Biochemist: The site on this GTP-binding protein from Hyphomicrobiales mixes greasy side chains with charged ones, across helix and loops. How does a nanobody cover the first kind without stranding the second away from water?

The target is: MLAFDEPLDWMAVTHWLAHLRNARGQDLLRVKGILNLRDEPAPIVIHGVHHVFHPPVALSGWPDSDRRSRIVFITRGILRAEVLELWQAVRAAA

The starting nanobody is: EVQLVESGGGLVQPGGSLRLSCAASGFTFSFYFMAWFRQAPGKEREFVAESANVLFTKYGASVVGRFTMSRDDSKNTVYLQMNSLRAEDTAVYYCAARRIGSSRRRPDYWGQGTLVTVSS

Here is the predicted structure of the unmutated complex.
């Protein structure tokens, strides 16, 4: 599980996940997350199964006081460091 | 100031193809689901497709496998590629926009529509 203290930029998140799917899609088995997005007060839920991502869903409110973005990846051989390096690269290019 | 302008409608024979476009302005495009709906004469408006980006796309059951939605964020434009058209695809096709954070499923904005007629 990855957690982020700062609100995330929506386009950066979508770019990041698209790159992961394109590069390692066969090893990216499940993605599930609740996002605190910059300039969006509602929590946004994302869900991907294999290479297919469902449309995001807005919740009416945060489920608890922890408002950090939290994303769970279930993978075959993708390291935490690989996922984070790609995130940092996408953010730097933004 | 928000505008959604559809184009590309016309007359096409069954089995043919047609590509619709919708140019958007007046809002931050990346925060909006863009969608296509259609309305045949005497029928209720029907969901066709919805996309937040190429990653998050959903299709109506009646068009899955035949229609492909895409979007170009650099041009604030979405497209609907319609293949294997049938007479029942005849309708006015509407572009619509809904903000990602909205708890409602109804679009916030609608275009004026473009007519697609599938006829011999």
């Amino acid at each position: 599980m990855l957690a982020f203290d700062e609100p995330l930029d929506w386009m950066a998140v979508t770019h990041w996940l698209a790159h992961l799917r394109n590069a390692r899609g066969q090893d990216l088995l499940r993605v599930k997350g609740i996002l605190n997005l910059r300039d969006e007060p509602a929590p946004i839920v994302i869900h991907g199964v294999h290479h297919v991502f469902h449309p995001p869903v807005a919740l009416s409110g945060w489920p608890d006081s922890d408002r950090r973005s939290r994303i769970v990846f279930i993978t075959r051989g993708i390291l935490r460091a690989e996922v984070l390096e790609l995130w940092q690269a996408v953010r730097a290019a933004a | 100031e928000v505008q959604l302008v559809e184009s590309g409608g016309g007359l096409v024979q069954p089995g043919g193809s047609l590509r619709l476009s919708c140019a958007a302005s007046g809002f931050t495009f990346s925060f909006y689901f863009m969608a296509w709906f259609r309305q045949a004469p005497g029928k209720e408006r029907e969901f066709v497709a919805e996309s937040a980006n190429v990653l998050f796309t959903k299709y109506g059951a009646s068009v899955v496998g035949r229609f492909t939605m895409s979007r170009d964020d650099s041009k604030n434009t979405v497209y609907l590629q319609m293949n294997s058209l049938r007479a029942e695809d005849t309708a006015v096709y509407y572009c619509a926009a809904r903000r990602i954070g909205s708890s409602r499923r109804r679009p916030d904005y609608w275009g004026q529509g473009t007519l697609v007629t599938v006829s011999s």

Structural biologist: We can follow that one mutation at a time, numbering each chain sequentially rather than by an antibody scheme. All structures and outcomes here are computed, with no experimental test behind them.

Biochemist: What does F33E do in the binder's CDR1?

Structural biologist: It is predicted to be deleterious. F33 rests against the target's P56, whereas the mutant has no reliable docking position. A carboxylate is probably a poor partner for proline's nonpolar ring.

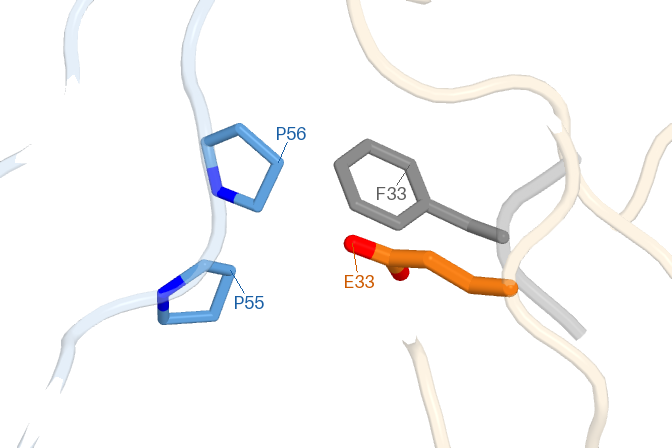
F33E near target P55 and P56, with the old side chain gray, the new one orange and target residues blue. In every panel, a dashed line is a polar contact in that particular model; some don't hold up in repeat predictions, and the text doesn't count them.

Biochemist: And A52M, in CDR2?

Structural biologist: The modelled interface improves, making this the running best. Alanine only grazes the target's W10 and P56. Methionine reaches W10 properly, and the binder's F31 now meets it too. The longer, flexible chain seems to fill spare room.

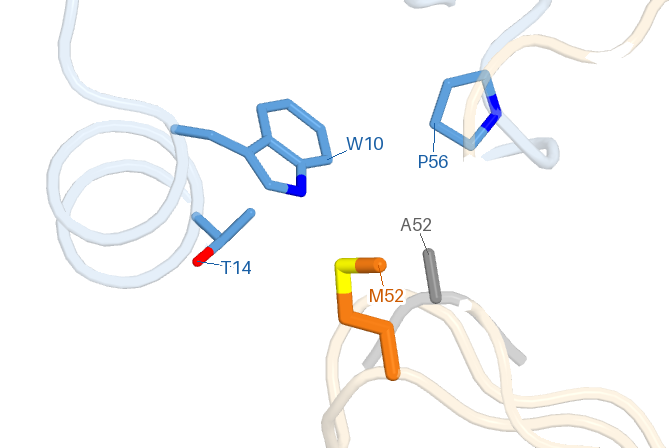
A52M with target W10, T14 and P56.

Biochemist: With M52 in place, what about its neighbor, N53H?

Structural biologist: That is predicted to be neutral, so N53 stays. A hydrogen bond to target T14 gives way to simple packing. Binder R99 gains a hydrogen bond to the backbone of target D39, while binder L55 and F56 lose target A18 and H54, respectively. These shifts may cancel.

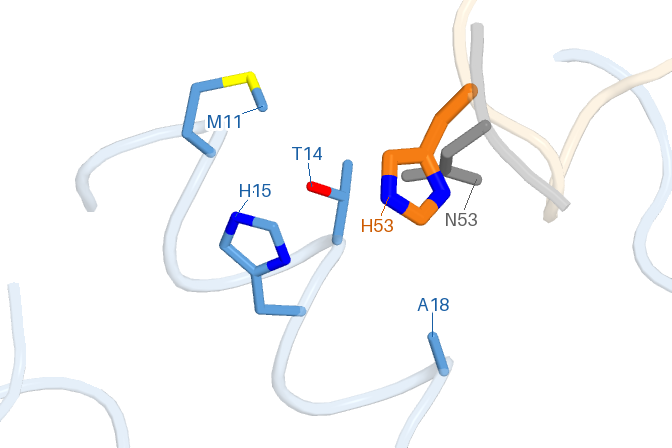
N53H with target M11, T14, H15 and A18.

Biochemist: How does E50G fare in CDR2?

Structural biologist: It ranks about level and is not kept. Glutamate only brushes target P55, and glycine has no lasting contact. Binder M52 picks up target P56 as F33 loses it, and the binder's L55 gains a backbone hydrogen bond to target R21, for no net benefit.

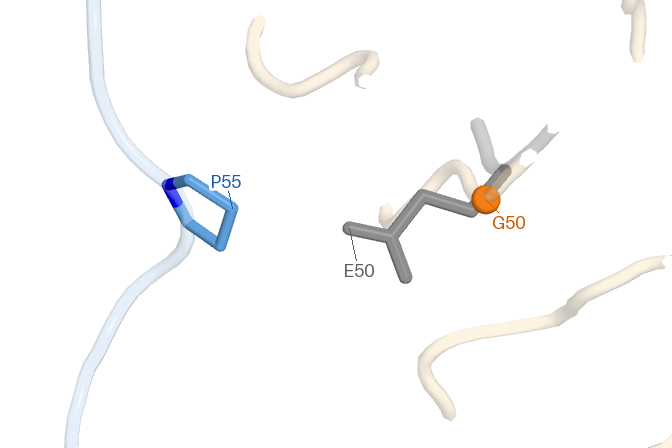
E50G with target P55.

Biochemist: V54I, in the same loop?

Structural biologist: Predicted binding is essentially unchanged, and valine remains. It skims target R21, and isoleucine skims A18 as well. The added carbon apparently buries little.

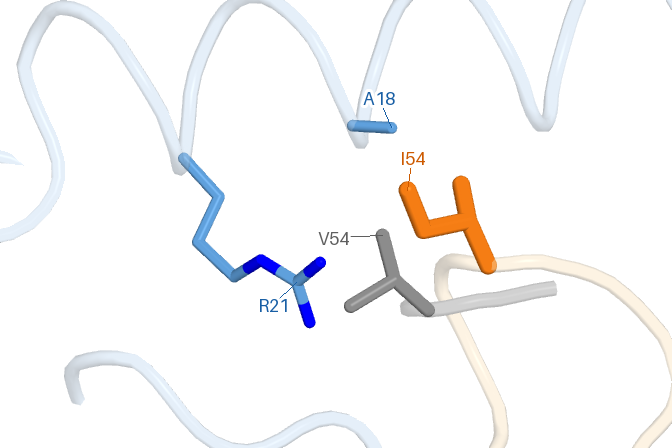
V54I with target A18 and R21.

Biochemist: What happens with L55Y next door?

Structural biologist: The modelled interface deteriorates sharply. Leucine nestles among the target's L17, A18, R21 and F53, but with tyrosine no convincing complex emerges. That hollow may be too tight for a rigid ring and its hydroxyl.

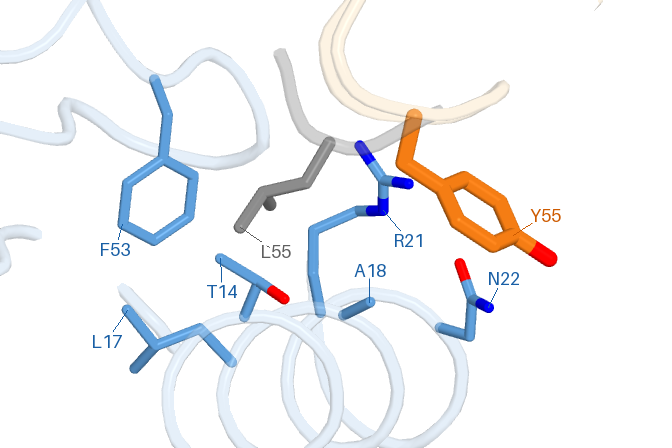
L55Y laid onto the earlier design's pose, with target L17, A18, R21 and F53.

Biochemist: And R98N in CDR3?

Structural biologist: It ranks much the same and is set aside. Neither residue holds a persistent contact with the target, which may be why losing the charge matters little.

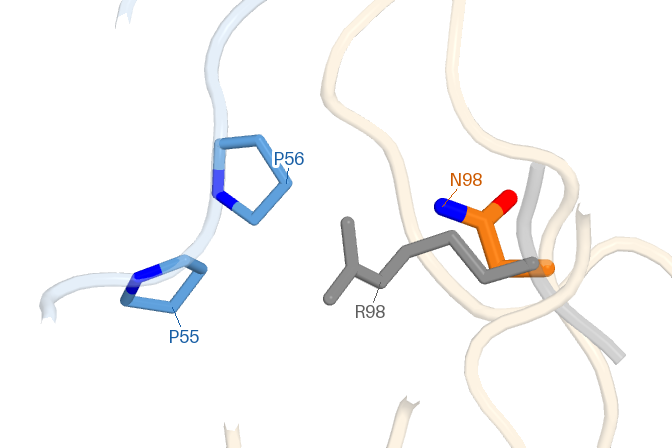
R98N with target P55 and P56.

Biochemist: What about I100E, also in CDR3?

Structural biologist: That mutant is expected to be a far weaker binder. Isoleucine lies against target W10, while the glutamate version cannot be placed with confidence. Burying a charge there would mean shedding its water with little compensation.

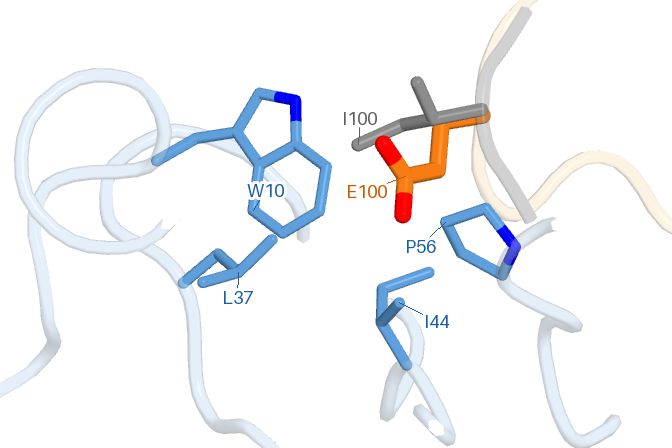
I100E laid onto the earlier design's pose, with target W10, L37, I44 and P56.

Biochemist: Back in CDR1, what does F31Y do?

Structural biologist: Its predicted effect is neutral, so it is not adopted. Phenylalanine touches target W10, D39 and E40. Tyrosine drops E40, while binder R99 gains its hydrogen bond to the D39 backbone. The hydroxyl offers no evident advantage.

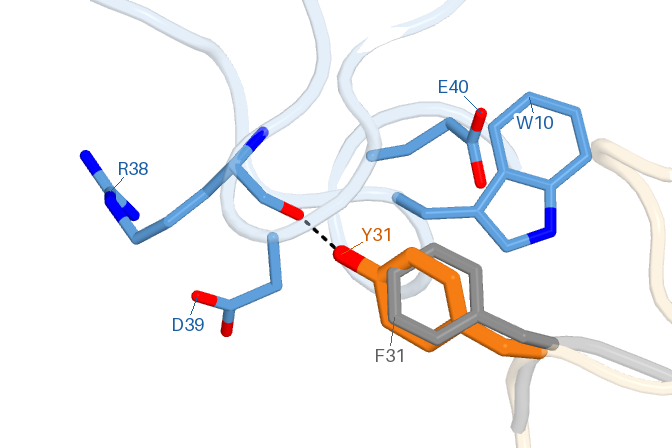
F31Y with target W10, D39 and E40.

Biochemist: And the same substitution in CDR2, F56Y?

Structural biologist: Predicted binding is much stronger, and this becomes the running best, A52M+F56Y. Phenylalanine contacts target W10, T14, F53, H54, P55 and P56, yet tyrosine keeps only H54 and P55. Binder M52 gains P56, and I100 loses W10. The ring may settle differently to accommodate its hydroxyl, but the contacts do not explain so large a gain.

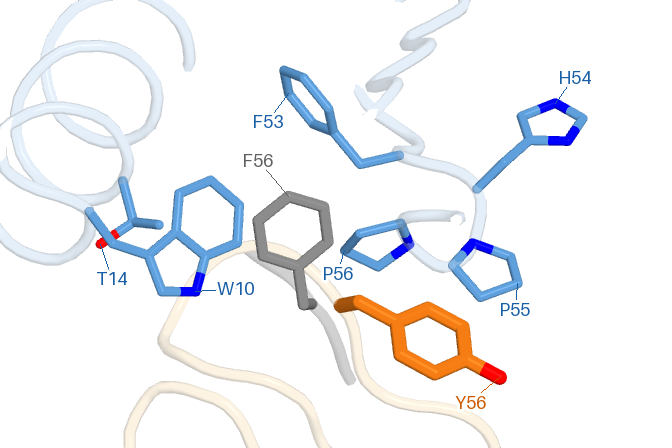
F56Y with target W10, F53, H54, P55 and P56.

Biochemist: On that background, how does M52F do?

Structural biologist: It ranks lower. Both side chains meet target W10 and P56, but the binder's V54 loses a backbone hydrogen bond to target R21. A stiff ring may nudge the loop where methionine can bend to fit.

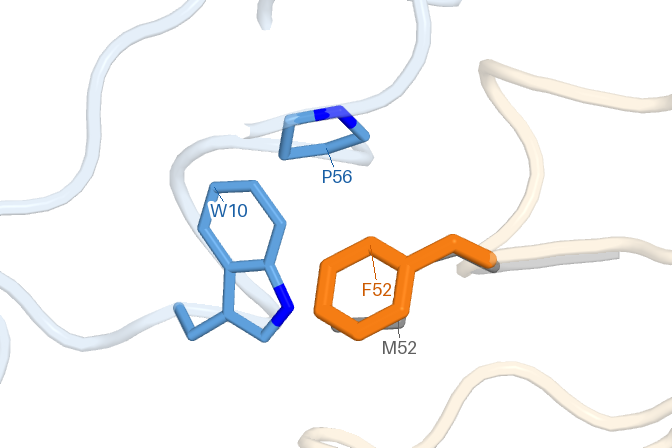
M52F with target W10 and P56.

Biochemist: S30N, in CDR1?

Structural biologist: The modelled interface holds steady, and serine stays. Either residue leans on target M11 and hydrogen-bonds to W10 through the backbone, an interaction that needs no particular side chain.

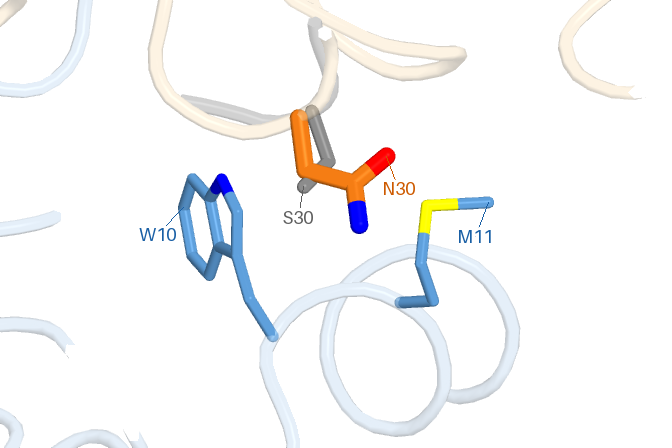
S30N with target W10 and M11.

Biochemist: What does G101P do in CDR3?

Structural biologist: It is predicted to be strongly deleterious. Glycine scarcely reaches target A58 and proline sits against it, so lost contact is not the explanation. Proline restricts backbone angles and removes an amide hydrogen, which could distort the loop.

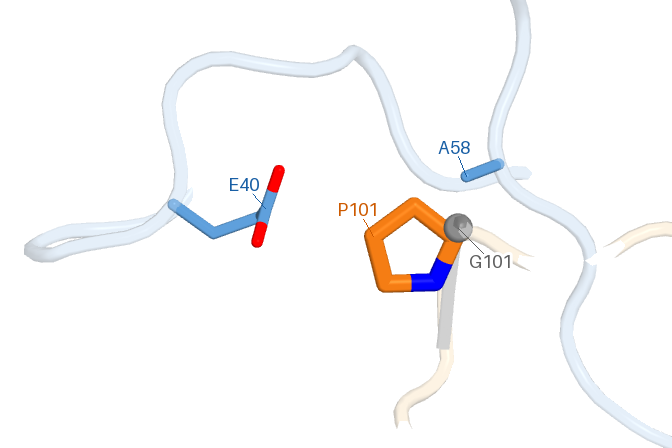
G101P with target E40 and A58.

Biochemist: And M52V in CDR2?

Structural biologist: Predicted binding is much weaker. Valine retains target P56 but loses W10. Alongside alanine and phenylalanine, this suggests that the position needs both reach and flexibility.

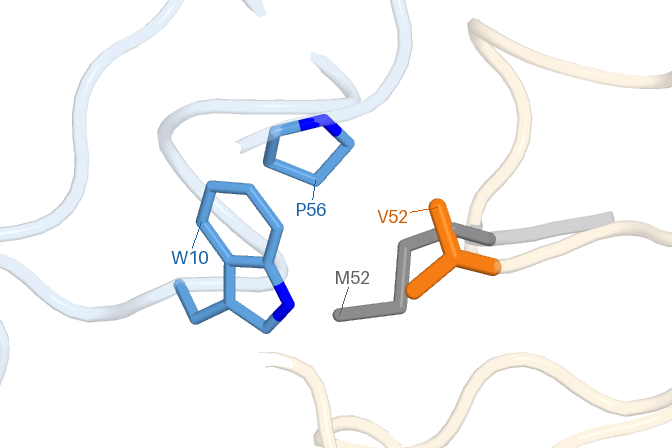
M52V with target W10 and P56.

Biochemist: How about Y56V?

Structural biologist: That ranks far lower. Tyrosine's packing against target H54 and P55 gives way to an uncertain binding position. A short, branched side chain probably cannot replace the broad face that either aromatic ring offers.

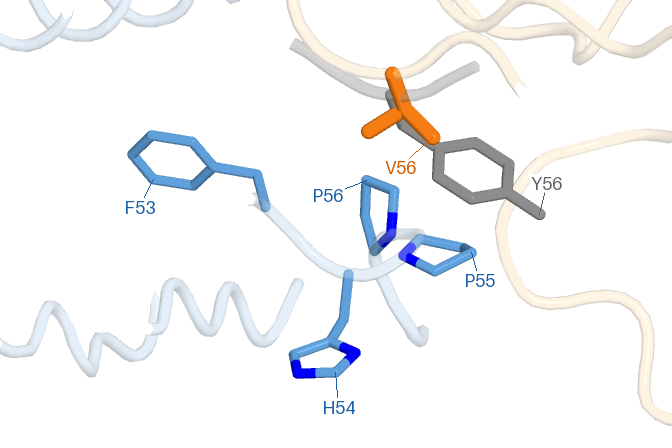
Y56V with target F53, H54, P55 and P56.

Biochemist: What comes of F31L in CDR1?

Structural biologist: It is predicted to be beneficial and joins the running best. Leucine keeps target W10 and D39 while giving up L37 and E40. Binder I100 now packs against W10 and E40, and R99 hydrogen-bonds to the D39 backbone. That bond also appears in neutral mutants, so the likelier reason is that leucine leaves I100 more room than either ring does.

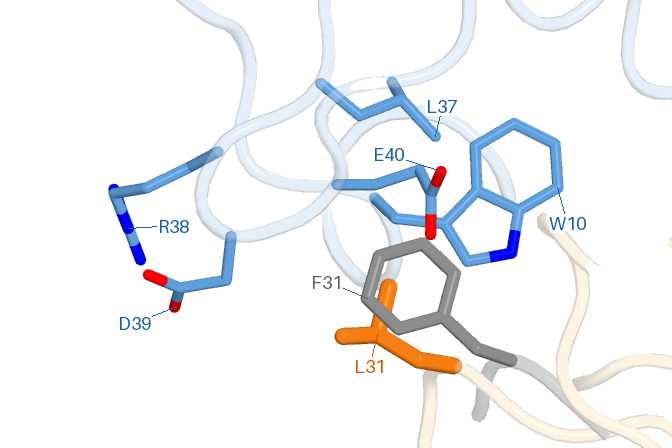
F31L with target W10, L37, D39 and E40.

Biochemist: And S103A in CDR3?

Structural biologist: The ranking hardly moves, and serine is retained. Neither side chain engages the target consistently, so the hydroxyl seems dispensable.

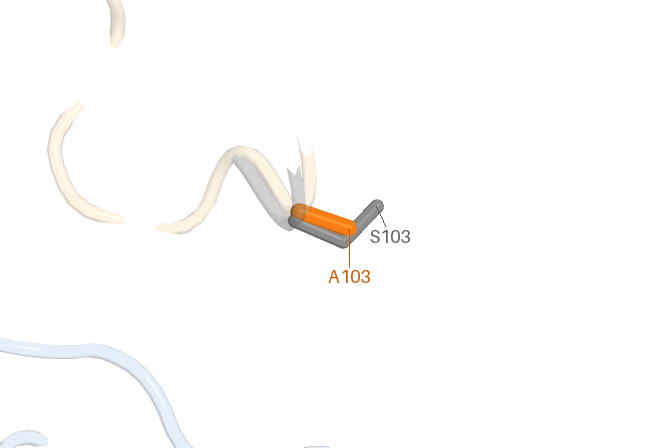
S103A, with no target residue close enough to be drawn.

Biochemist: What about L55V in CDR2?

Structural biologist: It is expected to be a weaker binder. Valine preserves the contact with target T14 and the backbone hydrogen bond to R21, but loses L17 and F53. Binder V54 gains T14, apparently without making up the loss. Valine seems too short here, just as tyrosine seems too bulky.

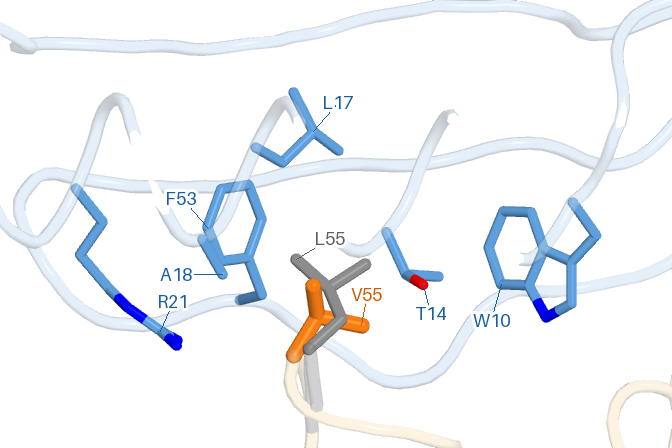
L55V with target T14, L17, R21 and F53.

Biochemist: Which design comes out best overall?

Structural biologist: F31L+A52M+F56Y, which ranks far above the start and has a confidently predicted interface.

Its sequence is: EVQLVESGGGLVQPGGSLRLSCAASGFTFSLYFMAWFRQAPGKEREFVAESMNVLYTKYGASVVGRFTMSRDDSKNTVYLQMNSLRAEDTAVYYCAARRIGSSRRRPDYWGQGTLVTVSS

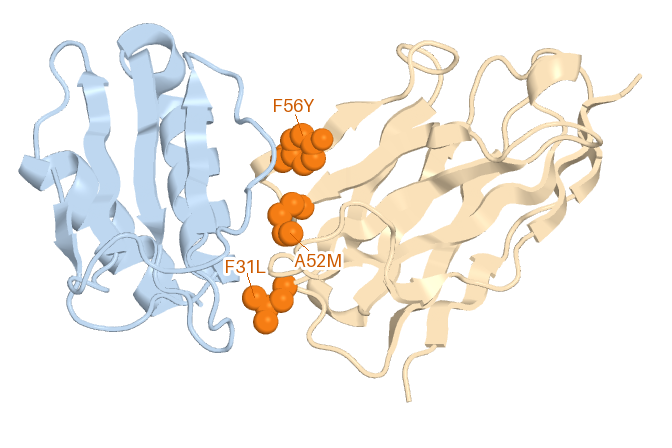
The whole final complex, with the target pale blue, the binder pale orange and side chains that differ from the start as orange spheres.

Biochemist: So what does this target want from a binder?

Structural biologist: The predictions favor closely fitted nonpolar packing around the target's W10 and P56. On the binder, that means leucine at 31, flexible methionine at 52, isoleucine at 100 and F33 against the target's prolines. They also favor leucine at 55, reaching target L17 and F53, and an aromatic at 56, preferably tyrosine, against H54 and P55.

Polar contacts complete the modelled interface. Binder S30, V54 and L55 make backbone hydrogen bonds, N53 bonds to target T14, and R99 forms a salt bridge with target E40, though R99 itself is never varied. Binder positions 30, 50, 53, 54, 98 and 103 tolerate the substitutions tried. The predictions argue against glutamate at 33 or 100, valine at 52, 55 or 56, phenylalanine at 52, tyrosine at 55 and proline at 101.